The starting design is a nanobody set against a polyketide cyclase/dehydrase/lipid transport protein from Intrasporangiaceae.

Target: MGAAKHKNQNATFTARTTLDPDRVVELAKAAGASVKNSIPGQPFVQYDGGYPGQLNFSVRNIGGRNVLMTFTTSITEAGGGTTVQTKIDGFKTTQPTWMFIPVGPKSLVGYSHYKRFVAALERELKVADTSAAGQLVERPA

Starting nanobody: DVQLQASGGGSVQAGGSLRLSCVASQNIAGIDSLGWYRQVPGSQRERVALILLGQEFYAGSVEGRFTISRDNAKNSIYLQMNNLKPEDSAVYYCRAASKSDYWGQGTQVTVSS

In silico complex, binder last:
Amino acid sequence: MGAAKHKNQNATFTARTTLDPDRVVELAKAAGASVKNSIPGQPFVQYDGGYPGQLNFSVRNIGGRNVLMTFTTSITEAGGGTTVQTKIDGFKTTQPTWMFIPVGPKSLVGYSHYKRFVAALERELKVADTSAAGQLVERPA
Amino acid sequence: DVQLQASGGGSVQAGGSLRLSCVASQNIAGIDSLGWYRQVPGSQRERVALILLGQEFYAGSVEGRFTISRDNAKNSIYLQMNNLKPEDSAVYYCRAASKSDYWGQGTQVTVSS
Repeated sequence: MGAAKHKNQNATFTARTTLDPDRVVELAKAAGASVKNSIPGQPFVQYDGGYPGQLNFSVRNIGGRNVLMTFTTSITEAGGGTTVQTKIDGFKTTQPTWMFIPVGPKSLVGYSHYKRFVAALERELKVADTSAAGQLVERPA
Repeated sequence: DVQLQASGGGSVQAGGSLRLSCVASQNIAGIDSLGWYRQVPGSQRERVALILLGQEFYAGSVEGRFTISRDNAKNSIYLQMNNLKPEDSAVYYCRAASKSDYWGQGTQVTVSS
């Protein structure tokens, strides 16, 4: 059984920067670490390792025992600069029901924390490189 | 230090099936992140399937056609690929991740139209 569809499941953040890729890796990890709460059990972003130019993250709760969403930050050097792209690559949806009948719109689980990560990453990039420019496109074509 | 050996690739006609295997050099029962990635020349690796803390995730392009599984007794991860399409042609890499990332050497899948 496949995952349920959601309008924002393909939300994509893209940014350009003059920073070298190793610096962008450091900033992306810092952005991930910043998406947490001091209250136990609240969702947080965890860095799950990577491959050169690709960083894997997850949104987790229950002290890290349950995964709500996964996303990947890709870092590519081209054209004299660095392109940073973050995409959701694993997700779940929930929907409120009454007597097993849907009564509201579907929600993409963990999406608010994904957006907090994207905002943190963009902020980190702009602090380190004032010329950096990024955009989150929630429903790419 | 975990070593991964991928196998099961080959050539198949569109609509066919293949089953990839990845055998680990040590017990994988305690490894929470196991996955399959694929790569075509000139592109970055893309994740096609993941088991993370017992939860399965799939790329949209393979949803409903590919199934990832693990067999802890055999220290193995599998990818069952059904209804294969020419765009599934790639080198497939298995991944195991804990404190460190471990990757298999890759196995080629070629789907002809």

The nanobody sits against the target's strands using its framework as well as its loops. Framework residues Y37, Q44, R45 and W103 meet target Y51, Q54 and N56, while binder R47 forms a salt bridge with target D89. CDR2 gathers around target V67, and CDR3 reaches target D48, G49 and G50.

All structures and outcomes here are computed, with each effect reflecting how a structure prediction model rates the interface. Numbering runs sequentially along each chain, without an antibody scheme. Every swap is made in the binder and compared with the incumbent, the best design so far.

## L52W

The predicted effect of L52W is strongly negative. The original CDR2 leucine packs against target V67, a natural pairing of aliphatic side chains. With tryptophan, the model cannot place the binder confidently, perhaps because the large indole does not fit.

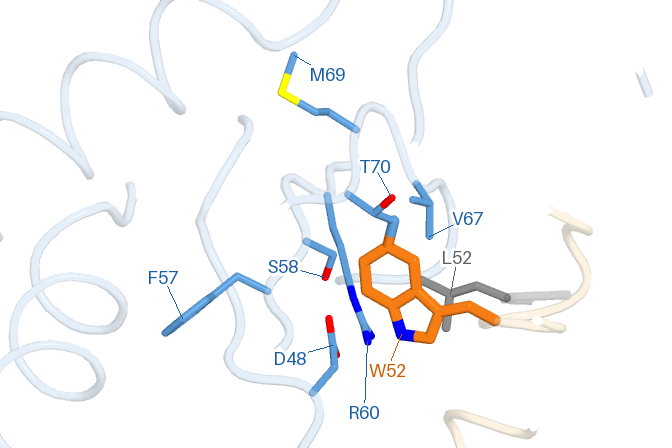
L52W near target D48, R60, V67 and T70, with the old side chain gray, the new one orange and target residues blue, as in all close-ups. These views use one predicted model apiece and draw its polar contacts as dashes; some don't hold up in repeat predictions, and the text doesn't count them.

## Y58H

Y58H is predicted to be about neutral. Either ring at this CDR2 position only grazes target D89, so there seems little to lose. Small contact shifts elsewhere bring no net gain, and the starting design stays the incumbent.

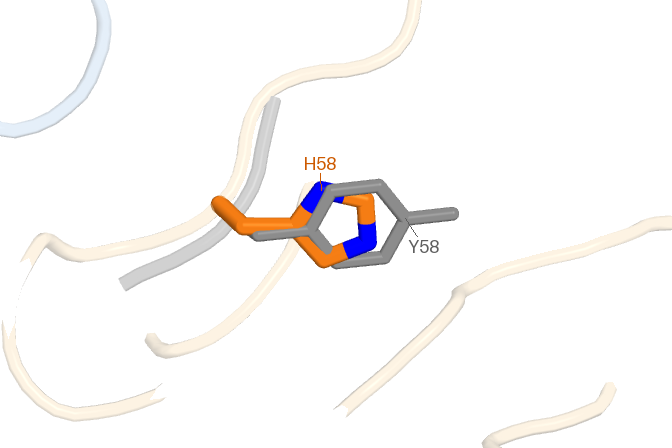
Y58H, with no target residue close enough to draw.

## Q55Y

For Q55Y, the predicted effect is large and negative. This CDR2 glutamine lies against target V67 and hydrogen bonds to its backbone. Tyrosine leaves no reliable pose, suggesting that a rigid ring cannot stand in for the flexible amide.

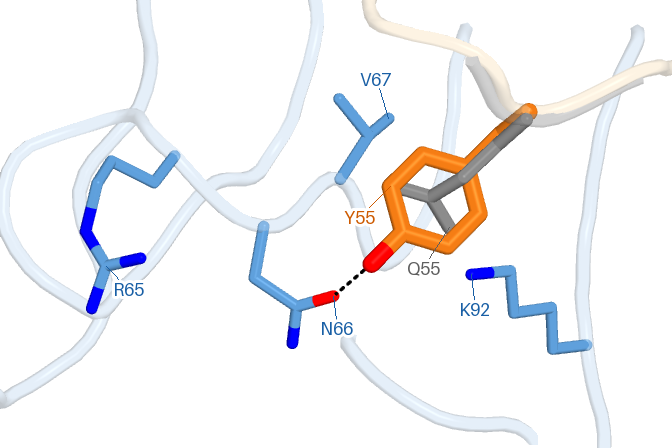
Q55Y beside target R65, N66, V67 and K92.

## D101G

D101G has a positive predicted effect and becomes the incumbent. The CDR3 aspartate packed on target G49 and G50 and hydrogen bonded to the latter's backbone, whereas glycine makes no lasting contact. Elsewhere, binder Y37 trades a bond to target N56 for packing on target Y51, and binder Q44 and Q55 gain hydrogen bonds. Removing a charged side chain from this spot may let the binder settle more comfortably.

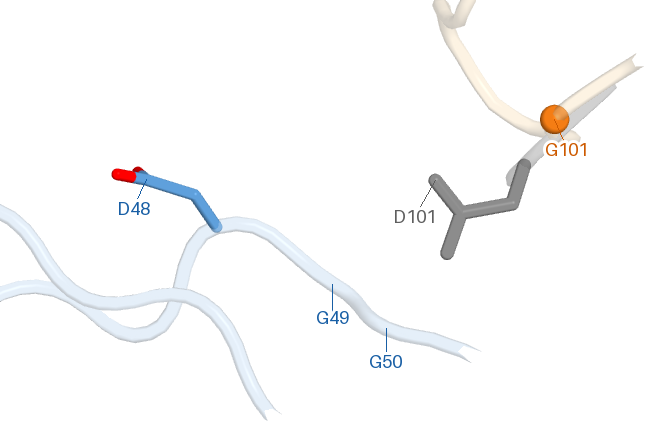
D101G next to target D48, G49 and G50.

## L50T

With L50T, the predicted effect is negative. The CDR2 leucine only brushes target T70, and threonine has no persistent contact. The newly gained contacts of binder Y37 and Q44 also disappear, so leucine may help indirectly by supporting the binding surface.

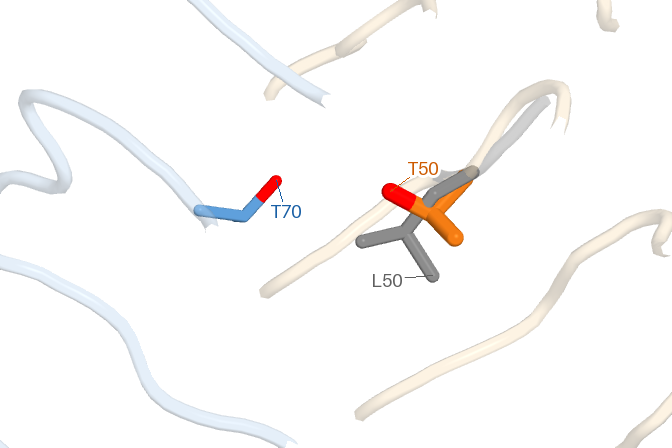
L50T near target T70.

## L52K

L52K comes out strongly negative in the prediction. Leucine's packing on target V67 gives way to an uncertain placement of the binder. Lysine brings a charge to a nonpolar contact and lacks leucine's branched shape, and either could be responsible.

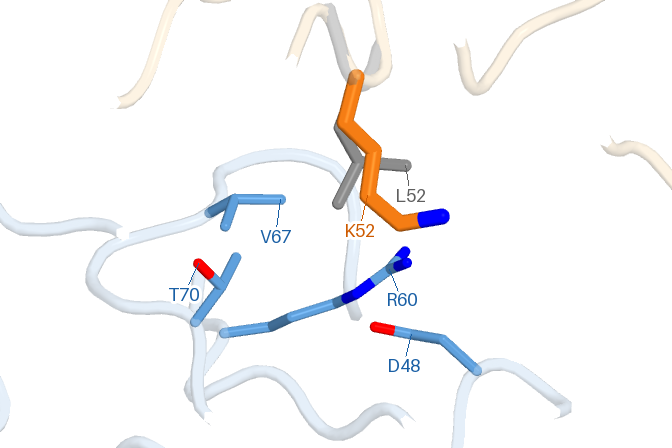
L52K among target D48, R60, V67 and T70.

## E56I

The predicted effect of E56I is sharply negative. Neither side chain holds a contact with the target from this CDR2 position. Binder Y37 loses its packing on target Y51 and binder Q55 its bond to target N66, but other contacts appear, leaving the size of the drop unexplained.

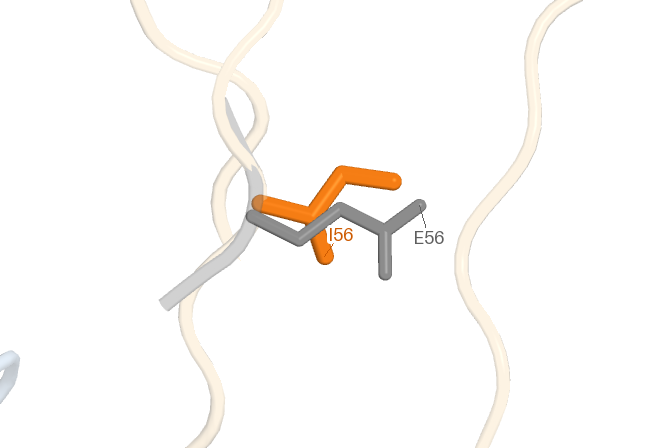
E56I, with no target residue within drawing range.

## L52Y

L52Y also has a large negative predicted effect. Where leucine rested on target V67, tyrosine yields no dependable pose. Together with tryptophan, this suggests that the site is poorly shaped for big aromatic rings.

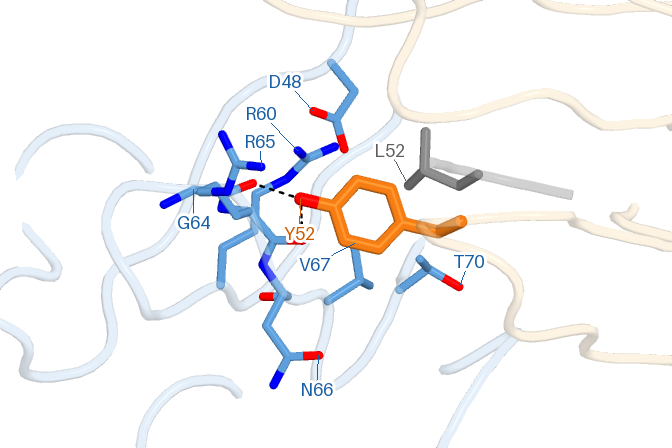
L52Y near target D48, R60, R65, V67 and T70.

## F57L

For F57L the predicted effect is positive, and it joins D101G in the incumbent. The CDR2 phenylalanine packed on target V67, T70, G90 and K92. Leucine keeps V67 and G90, gives up the others and reaches target F91. A smaller, more flexible hydrophobic side chain may fit better between these stretches of the target.

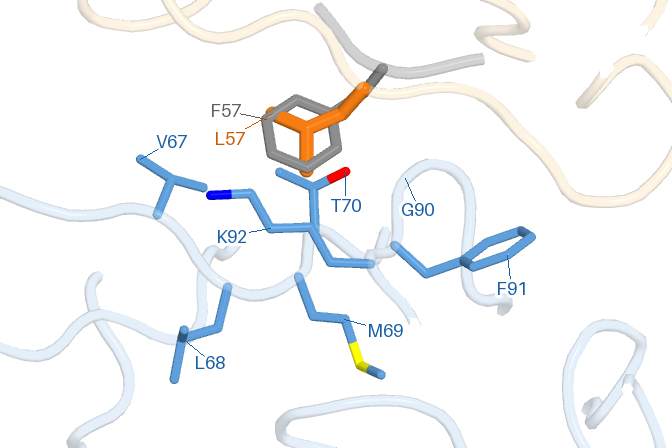
F57L among target V67, M69, T70, G90, F91 and K92.

## Q55D

Q55D produces a strongly negative predicted effect. In the incumbent, glutamine packs on target N66 and V67 and hydrogen bonds to target K92 and the V67 backbone. With aspartate, no convincing pose emerges. Although its charge might seem to suit the lysine, it is shorter and cannot donate a hydrogen bond, which may matter more.

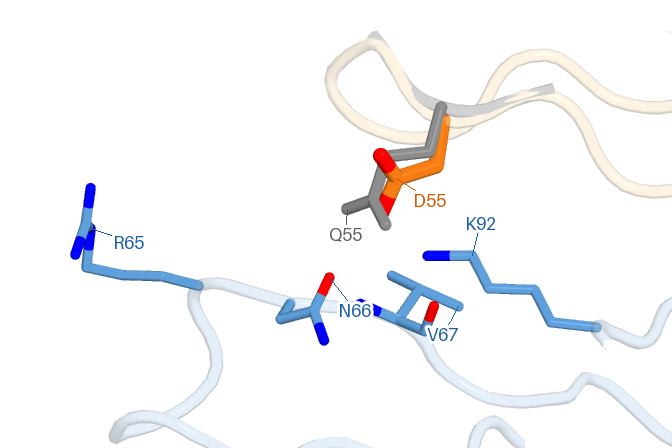
Q55D laid onto the earlier design's pose, beside target R65, N66, V67 and K92.

## S33N

The prediction for S33N is positive, and the swap is carried forward with D101G and F57L. The CDR1 serine had no steady partner, but asparagine hydrogen bonds to target N56 and the backbone of target D48. Its longer amide, able to both donate and accept, plausibly bridges a gap that serine could not. Binder R47, L52 and L53 also gain packing, while binder E46 and E63 lose contacts.

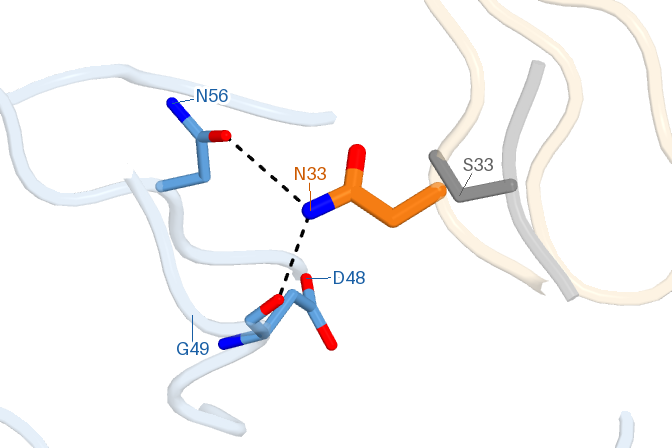
S33N facing target D48, G49 and N56.

## G101Y

G101Y has a heavily negative predicted effect. Glycine just skims target P52, while tyrosine packs on target G49 and G50 and hydrogen bonds to target N56 and the backbone from D48 to G50. Meanwhile, binder N33 loses its bond to target D48, and binder R47 loses contacts with target N56 and T72. The ring seems to win its contacts at the expense of better ones.

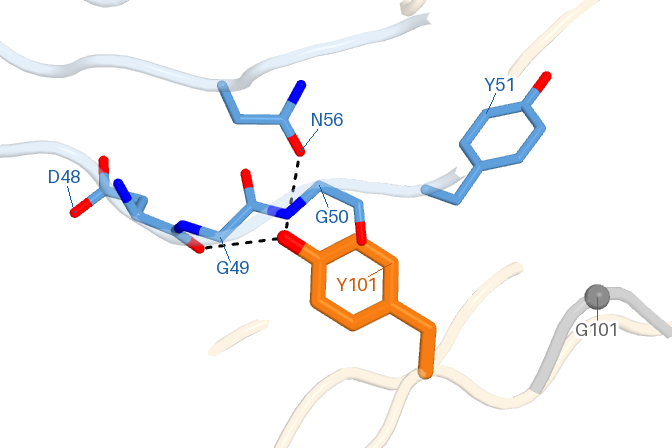
G101Y with the old binder laid onto the new pose, near target D48, G49, G50, Y51 and N56.

## S98Y

The predicted effect of S98Y is negative. The CDR3 serine makes a backbone-to-backbone hydrogen bond with target G50, whereas tyrosine merely grazes target D48. Binder N33 and L52 both lose their contacts with that aspartate, so the added bulk may disturb the local fit.

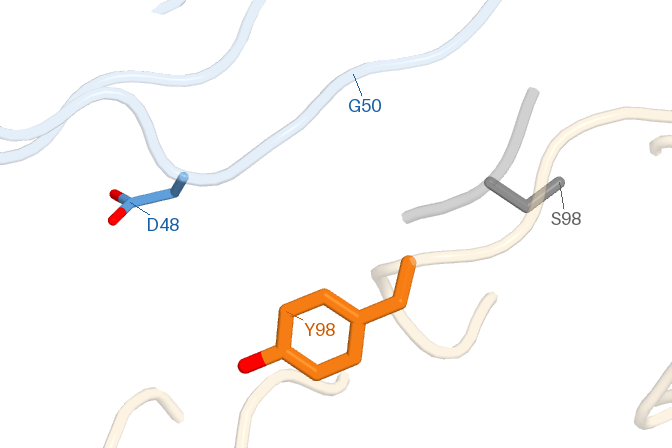
S98Y near target D48 and G50.

## S98A

S98A leaves the prediction essentially unchanged, and the incumbent keeps serine. Alanine lightly touches target G50 and Y51 and does without the backbone bond. Small size therefore appears to count for more here than that bond or the hydroxyl.

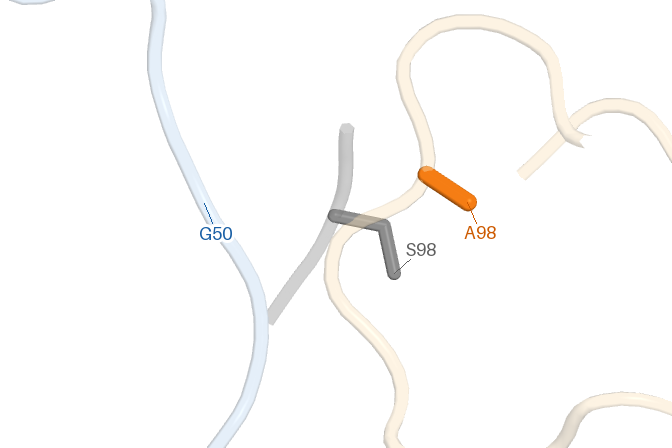
S98A beside target G50.

## Y58H

On the current incumbent, Y58H again has a neutral predicted effect and is not kept. Tyrosine now packs on target T93 and makes a backbone-to-backbone bond with target F91. Histidine loses the packing but preserves the bond, which suggests that the main chain does the useful work.

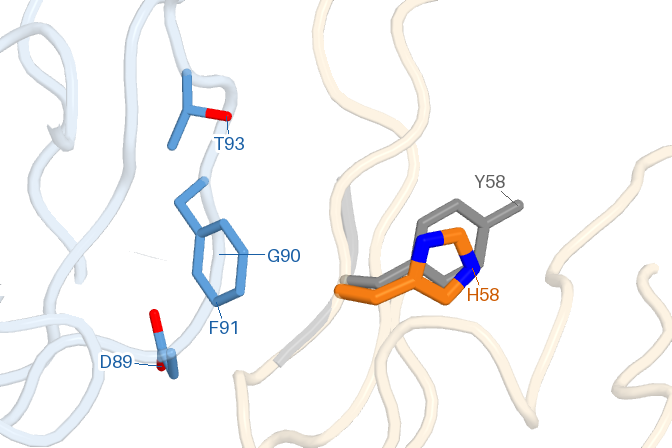
Y58H alongside target D89, G90, F91 and T93.

## L52S

With L52S, the predicted effect is large and negative. Leucine packs on target D48 and V67, but serine makes only glancing contact with target R60 and V67. Binder N33, R47 and Q55 each lose a hydrogen bond. Since smaller, larger and charged replacements all fare badly, the site seems to need leucine's size and nonpolar shape.

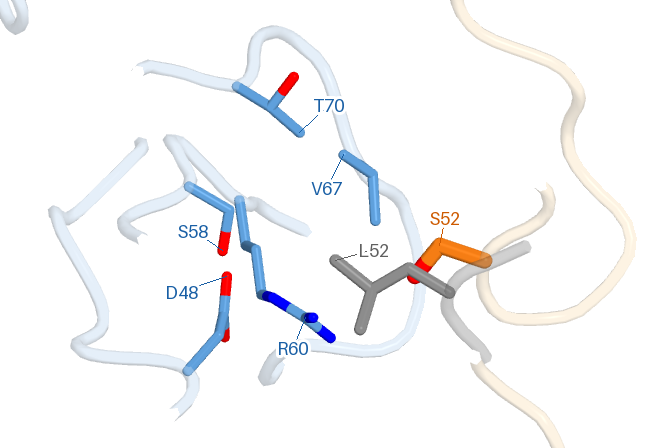
L52S among target D48, S58, R60, V67 and T70.

## E56F

E56F is predicted to have a negative effect. Glutamate and phenylalanine both do little more than brush target F91 and K92, yet binder N33 and L52 lose contacts with target D48, and binder R47 its bond to target T72. Both hydrophobic swaps here do worse, hinting that an exposed polar residue suits this loop position, though the contacts do not show why.

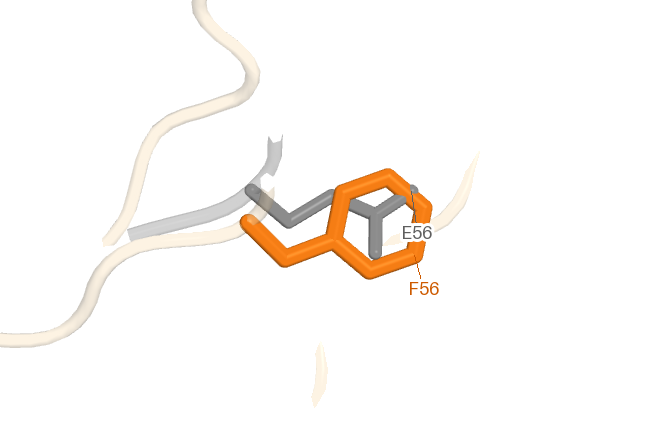
E56F, with no target residue near enough to be shown.

## What this target wants

The best design is S33N+F57L+D101G. It ranks far above the start and has a confidently predicted interface, though whether it binds is unknown.

Final nanobody: DVQLQASGGGSVQAGGSLRLSCVASQNIAGIDNLGWYRQVPGSQRERVALILLGQELYAGSVEGRFTISRDNAKNSIYLQMNNLKPEDSAVYYCRAASKSGYWGQGTQVTVSS

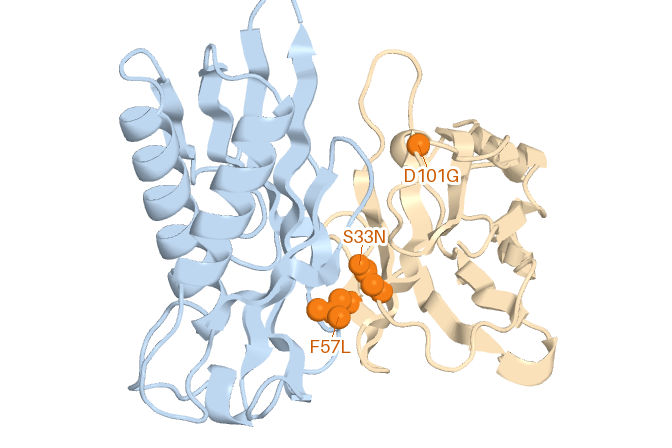
The final complex, with the target pale blue, the binder pale orange and the side chains changed by S33N+F57L+D101G as orange spheres.

Around target V67, the predictions favor medium-sized aliphatic side chains, with leucines at binder positions 52 and 57, and a glutamine at 55 that can hydrogen bond to the target backbone. Near target D48, G50 and N56, they favor asparagine at binder 33 and small residues in CDR3: serine or alanine at 98 and glycine at 101.

Binder Y37 and W103 on target Y51, and binder R47 against target D89, complete the modelled interface, although no swap tests them. Binder position 58 accepts tyrosine or histidine, while L50 and E56 are best retained despite their scant contact.

The predictions disfavor aromatic rings at binder 52, 55, 98 and 101, lysine or serine at 52, aspartate at 55 and hydrophobic residues at 56. Extra contacts from one side chain are no guarantee of a better design when its neighbors lose theirs.